# Fitting an antibody to a charged face of shikimate kinase

A helical surface crowded with glutamates and arginines poses an awkward chemical problem. Opposite charges sit side by side, so a binder residue that attracts one neighbour may repel the next, and burying either means stripping away water. Our target, shikimate kinase, presents such a surface to an antibody Fv.

Target sequence: MKIWRHYCMAKILLGFMGAGKTTVGRILDPKFHDMDELIVEEIGMSINDYFAVEGEAAFRRREAEMLERLLENEAAIISPGGGIVVNPHNRALLEKNPHNIYLRVNFETLYSRIQNDKAMQRPLFLNNTKEEFKKIFDGRLPLYEAIATHIVDVEDKTPEEIAEIIRCL

Starting antibody: VH: EVQLVQSGAEVKKPGSSVKVSCKASGYNFALHDIHWVRQAPGQGLEWIGYIYSKKGLTKYAQKFQGRVTLTSDKSTSTAYMELSSLRSEDTAVYYCARRNIDYSAMDVWGQGTTVTVSS VL: DIQMTQSPSSLSASVGDRVTITCRASEHISDYLSWYQQKPGKVPKLLIYNANSLEEGVPSRFSGSGSGTDFTLTISSLQPEDVATYYCQHSYRKPYTFGQGTRLEIK

The two are predicted to dock like this:
Amino acid sequence: MKIWRHYCMAKILLGFMGAGKTTVGRILDPKFHDMDELIVEEIGMSINDYFAVEGEAAFRRREAEMLERLLENEAAIISPGGGIVVNPHNRALLEKNPHNIYLRVNFETLYSRIQNDKAMQRPLFLNNTKEEFKKIFDGRLPLYEAIATHIVDVEDKTPEEIAEIIRCL
Amino acid sequence: EVQLVQSGAEVKKPGSSVKVSCKASGYNFALHDIHWVRQAPGQGLEWIGYIYSKKGLTKYAQKFQGRVTLTSDKSTSTAYMELSSLRSEDTAVYYCARRNIDYSAMDVWGQGTTVTVSS
Amino acid sequence: DIQMTQSPSSLSASVGDRVTITCRASEHISDYLSWYQQKPGKVPKLLIYNANSLEEGVPSRFSGSGSGTDFTLTISSLQPEDVATYYCQHSYRKPYTFGQGTRLEIK
Repeated sequence: MKIWRHYCMAKILLGFMGAGKTTVGRILDPKFHDMDELIVEEIGMSINDYFAVEGEAAFRRREAEMLERLLENEAAIISPGGGIVVNPHNRALLEKNPHNIYLRVNFETLYSRIQNDKAMQRPLFLNNTKEEFKKIFDGRLPLYEAIATHIVDVEDKTPEEIAEIIRCL
Repeated sequence: EVQLVQSGAEVKKPGSSVKVSCKASGYNFALHDIHWVRQAPGQGLEWIGYIYSKKGLTKYAQKFQGRVTLTSDKSTSTAYMELSSLRSEDTAVYYCARRNIDYSAMDVWGQGTTVTVSS
Repeated sequence: DIQMTQSPSSLSASVGDRVTITCRASEHISDYLSWYQQKPGKVPKLLIYNANSLEEGVPSRFSGSGSGTDFTLTISSLQPEDVATYYCQHSYRKPYTFGQGTRLEIK
């Protein structure tokens, strides 16, 4: 048995938009994998355009395929889109991975961060009331918790502190 | 027209290695993966492994781990399978197939390469 | 690994018969199931993808059904050119294993 495989297994950063996945991921590894960026590079168009041409089901198949490829690859730090946990197929793939790290933030802190940063204000935030957005947040919370191997509460920590916790896992 | 054209038949001795090529044409090689499947005489289809050529990522069935190496050359749109430490049980037809990721199926198959391992 | 079990292992039927071949996965695989036809001396050919979607150029007498663990390939009216071995394959997670095959012959 090779001990190195445990240290080289992919680390998946899970969490809602605004949880700090990208910032933390880049501290952990300059070669950090944003899955949506990798898919866009592969298909050569925006995800919205791909939905229009090939349909959402085709995108979800590419998303699941990319997730599986990255989970097979050593030493990857991976940030899937916030909705990755909604598809049962993706949850089945993640279940096999020993390093699913959920960056947990309470709703009020998360909402305030998005509200105060226009760069974070994506359609999910813009097209929903606070109460509707909270229902989406509450619906995803048990899905993240069910597949997480590790939960890191992020409210009182710097990105650097969070990264150091993750390195030790 | 999408095609996969494989290298010719091989006769090998036990303990040696074989390298089979699979040249793709008629599509963007980077958009889809190449999978390898074998079929021993009178037997069913057996999945060997795959390669994602854009990043060189591979996965092999446990049975072949340590003996198979899949590679590719994007500039020639060619995938390769090398199988080492050959045994008589490795006598089979070896297929490459394109896995169309949008459909999650092997929609184009190469013609097959017969590898015979005998003393 | 996910095991795929086909039934029956072989069958004989007359031209015009309705033929049904089943495939069972050892785990839930959603609709990540494909069917292949391999005629004697030929390479495999994709018939059905995503459990029930017919590949372009495949005769409409072929159909697929099922989801989860139990899947069926149906030939509504058997033709002489349908003599082949039929394989299912899942693509839910690697390794993408095949069923053992079903050999179909004409009586």

Residues are numbered sequentially along each chain. Each mutant is compared with the parent sequence, the best design so far. All structures and binding effects here are computed, and would need checking by experiment.

## 1. Heavy Y52F and heavy D102S

The modelled interaction gets much weaker. In the parent, heavy Y52 hydrogen-bonds to target E42, while heavy D102 hydrogen-bonds to target Y50 and forms a salt bridge with target R62. Removing the tyrosine hydroxyl or the carboxylate could be costly, but the mutant has no reliable pose to inspect.

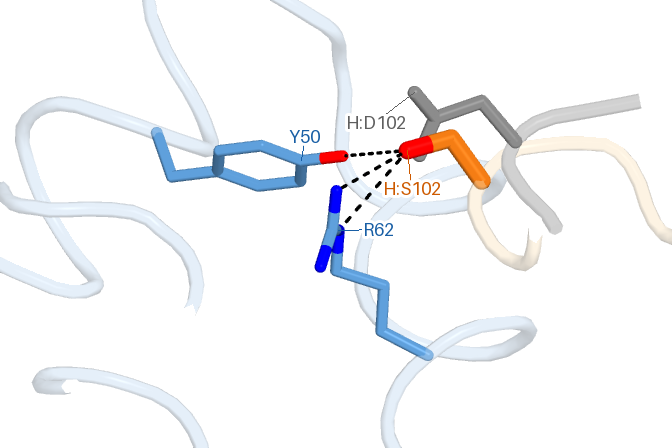
Heavy D102S, with the old side chain in gray, the new one in orange, and target Y50 and R62 in blue. Only one of the repeated predictions is pictured each time, with dashes for its possible hydrogen bonds; the text goes by what most predictions agree on, which may be fewer bonds.

## 2. Heavy K54L and light Y92N

This pair strengthens the modelled interaction. Heavy L54 lies against target E41 and E42, where lysine reached only E41, and neighbouring heavy K55 gains a salt bridge to E41. Light N92 only grazes target E68 and H89, giving up tyrosine's closer hold on H89 and A92. Either mutation could be responsible, and both enter the parent sequence.

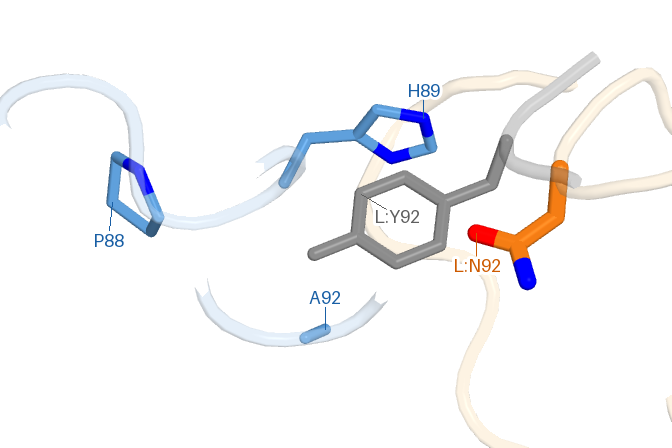
Light Y92N beside target P88, H89 and A92.

## 3. Heavy L31R and light D31T

The modelled interaction is essentially unchanged, so the parent stays. Heavy R31 keeps a backbone hydrogen bond to target R62 and adds contact with target I43, but brings positive charge near R62. Light T31 loses aspartate's salt bridge to target R61. Gains and losses may cancel.

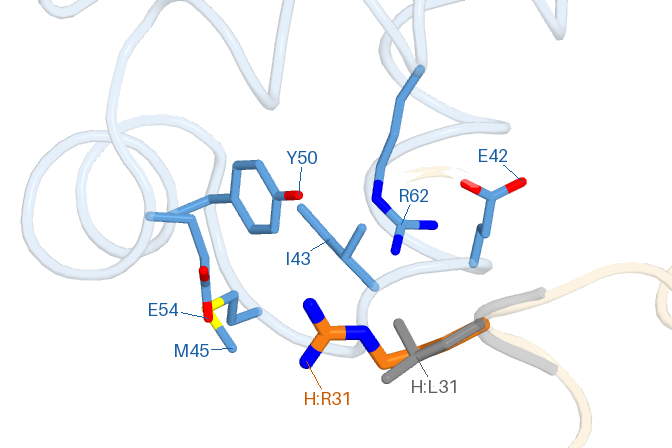
Heavy L31R among target residues including E42, I43 and R62.

## 4. Light D31W and light Y32S

Here the modelled interaction weakens sharply, with no dependable pose. The parent pairs light D31 with target R61 and rests light Y32 against target H89. The added bulk, the lost charge and the missing tyrosine ring are all possible causes.

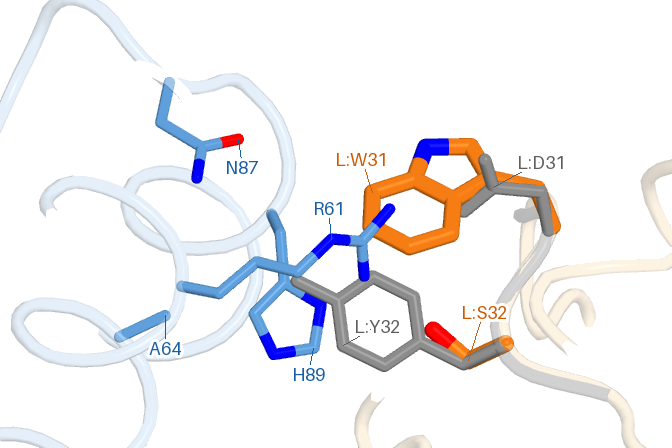
Light D31W and Y32S overlaid on the parent's pose, near target R61 and H89.

## 5. Heavy I101T

A much weaker modelled interaction follows from this single mutation. Isoleucine nestles against target R62 and E65, whereas threonine trades that packing for a hydrogen bond to R62. Heavy L31 also loses its bond to target R62, and heavy L54 its contact with target E42. Charged side chains have hydrocarbon stems, and these appear to prefer a nonpolar partner.

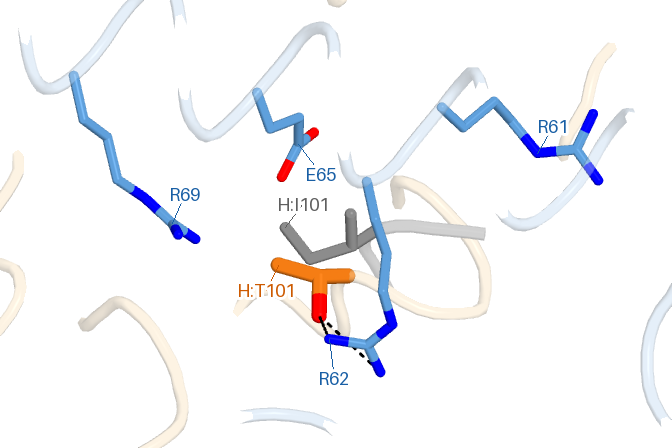
Heavy I101T with target R61, R62, E65 and R69.

## 6. Heavy L31D and light D31N

The modelled interaction becomes far weaker, and the antibody cannot be placed with confidence. Light N31 lacks the charge that paired with target R61, although mutant 3 tolerates losing that bridge. Suspicion therefore falls on heavy D31, which would replace a leucine with an acid near target E42.

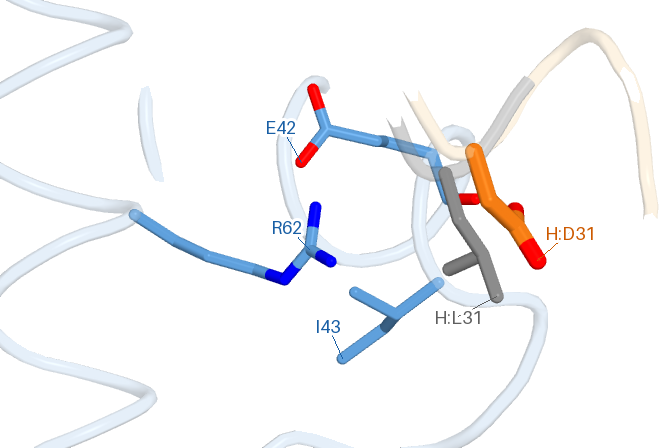
Heavy L31D superimposed on the parent's pose, with target E42, I43 and R62.

## 7. Heavy H32Y and light K94P

Together these greatly weaken the modelled interaction, leaving the pose uncertain. Heavy H32 only brushes target R62, but light K94 forms salt bridges with target E65, E68 and E72, plus a backbone hydrogen bond to E68. Proline has neither a charge nor a backbone NH, making it the likelier cause.

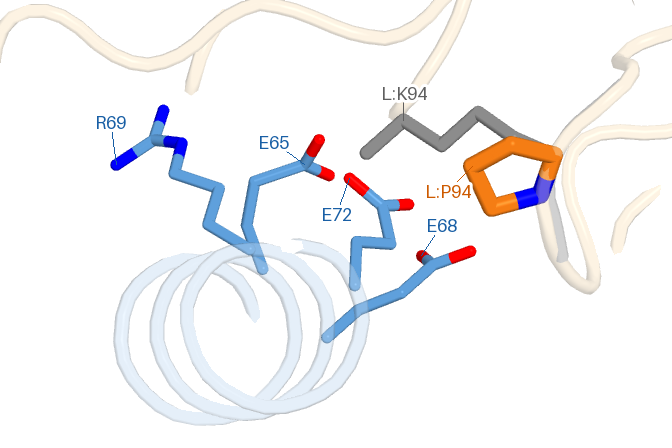
Light K94P placed on the parent's pose, beside target E65, E68, R69 and E72.

## 8. Heavy L31Q and heavy R99F

The modelled interaction gets stronger, and both mutations are carried forward. Heavy Q31 retains leucine's backbone bond to target R62 and adds a hydrogen bond to the backbone of target I43. A neutral amide plausibly suits these mixed charges. Heavy F99 surrenders arginine's salt bridge with target E65 and hardly contacts it, so the contacts do not explain any benefit from that half of the pair.

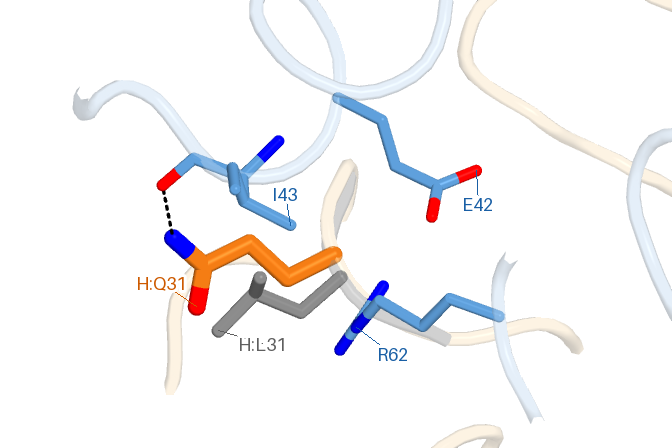
Heavy L31Q next to target E42, I43 and R62.

## 9. Heavy D102G and heavy S104N

This mutant's modelled interaction is weaker. Glycine makes a backbone hydrogen bond to target R61 but abandons aspartate's contacts with target Y50, A58 and R62. Heavy N104 loses serine's hydrogen bond to R61, and light D31 and Y32 also let go of that arginine. The new bond apparently cannot replace this network.

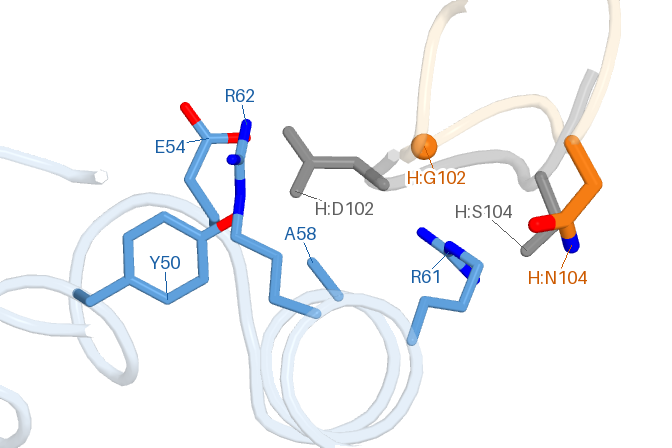
Heavy D102G and S104N with target Y50, E54, A58, R61 and R62.

## 10. Heavy Y52W

Tryptophan makes the modelled interaction stronger and joins the parent sequence. Like tyrosine, it hydrogen-bonds to target E42 and leans on target R69, but its other packing shifts from E42 to target M66. The larger ring probably helps by reaching nonpolar surface while still offering a hydrogen-bond donor.

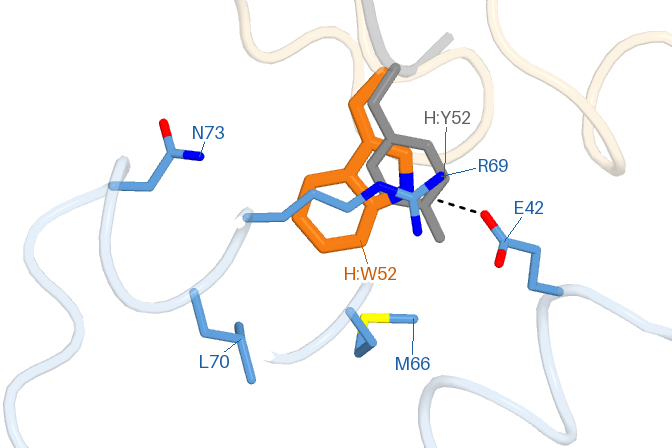
Heavy Y52W among target E42, M66, R69, L70 and N73.

## 11. Light N50Q and light Y96E

The modelled interaction weakens. Light Q50 still touches target R61 but loses asparagine's hydrogen bond to it. Light E96 replaces tyrosine's hydrogen bonds to target E65 and E68 with a negative charge near E65, where repulsion likely contributes.

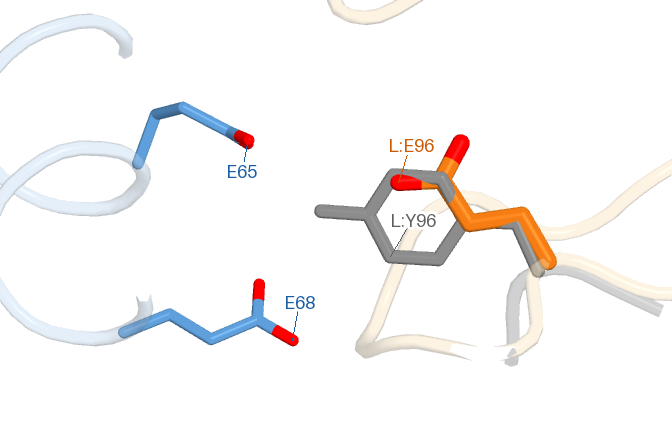
Light Y96E beside target E65 and E68.

## 12. Heavy L54F and light Y32H

The result is a far weaker modelled interaction. Heavy F54 covers target E41 and E42 as leucine does. Light H32 keeps tyrosine's contacts with target R61 and H89 and adds a hydrogen bond to R61, while light N50 loses its packing there. These modest changes do not explain so large a drop.

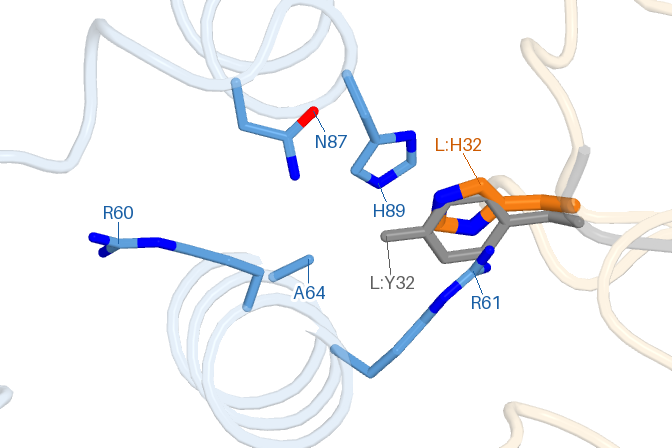
Light Y32H with target residues including R61, N87 and H89.

## 13. Light N92R and light Y96I

With this pair, the modelled interaction gets weaker. Light R92 preserves the hydrogen bond and packing that asparagine now makes with target H89, while light I96 loses touch with target E65 and E68. Contacts around target E72 also rearrange, and neither mutation can be singled out.

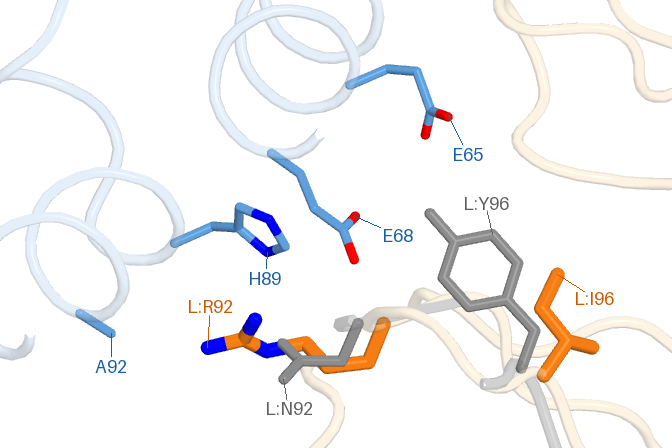
Light N92R and Y96I near target E65, E68, H89 and A92.

## 14. Heavy W52D and light D31E

The modelled interaction weakens dramatically, and no trustworthy pose emerges. Light E31 keeps the charge that pairs with target R61, on a longer side chain. Heavy D52 seems more disruptive, since it removes the ring lying against target M66 and R69 and would put an acid beside target E42.

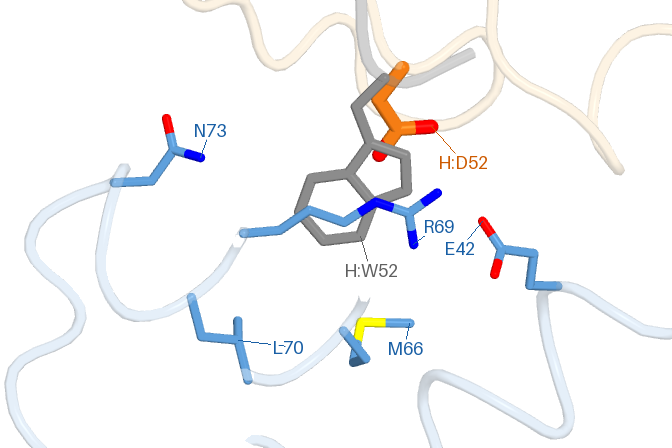
Heavy W52D overlaid on the parent's pose, near target E42, M66 and R69.

## 15. Light Y96H

The modelled interaction holds about steady, and the parent is retained. Histidine makes no lasting target contact, so tyrosine's hydrogen bonds to target E65 and E68 appear dispensable. Their loss alone probably does not explain mutants 11 and 13.

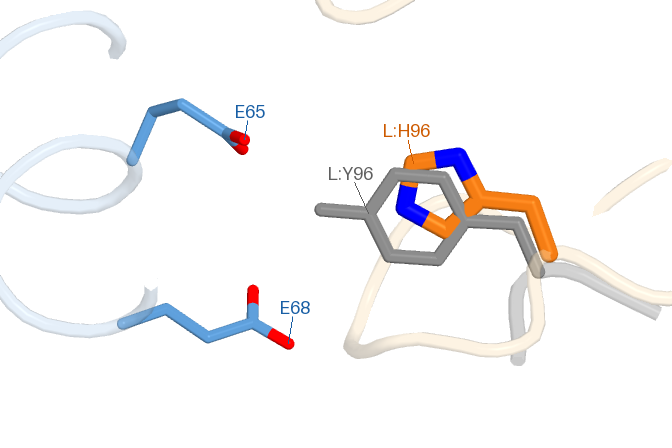
Light Y96H alongside target E65 and E68.

## What this target wants from a binder

The best design is mutant 10, which carries heavy L31Q, Y52W, K54L and R99F with light Y92N. Its modelled interaction is much stronger than the starting antibody's, and its interface is confidently predicted.

Final antibody: VH: EVQLVQSGAEVKKPGSSVKVSCKASGYNFAQHDIHWVRQAPGQGLEWIGYIWSLKGLTKYAQKFQGRVTLTSDKSTSTAYMELSSLRSEDTAVYYCARFNIDYSAMDVWGQGTTVTVSS VL: DIQMTQSPSSLSASVGDRVTITCRASEHISDYLSWYQQKPGKVPKLLIYNANSLEEGVPSRFSGSGSGTDFTLTISSLQPEDVATYYCQHSNRKPYTFGQGTRLEIK

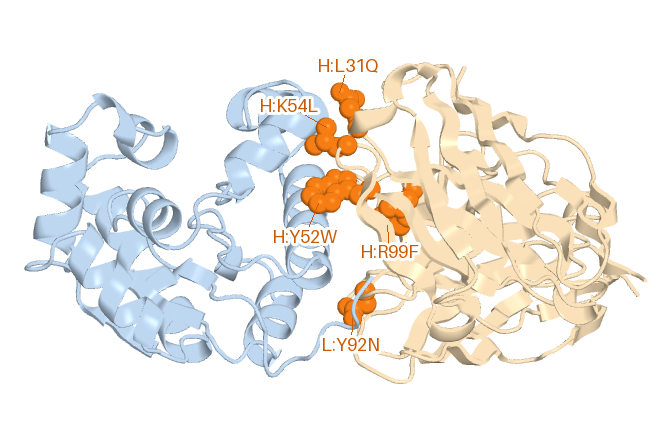
The final complex, with the target in pale blue, the antibody in pale orange and side chains that differ from the start as orange spheres.

The predictions favor nonpolar packing within this charged surface. The clearest evidence, from single mutations, supports tryptophan at heavy 52, reaching target M66 and R69 while bonding to E42, and isoleucine at heavy 101, against target R62 and E65.

Paired mutations give more tentative support to complementary charges around that core: light K94 among target E65, E68 and E72, and heavy D102 at target R62. They also favor a neutral amide at heavy 31, leucine at heavy 54 and tyrosine at light 32.

The predictions argue against acids at heavy 31, heavy 52 or light 96, all near target glutamates, and against proline at light 94. Nor do they favor exchanging hydrophobic packing at heavy 101 for a hydrogen bond, however polar the target looks.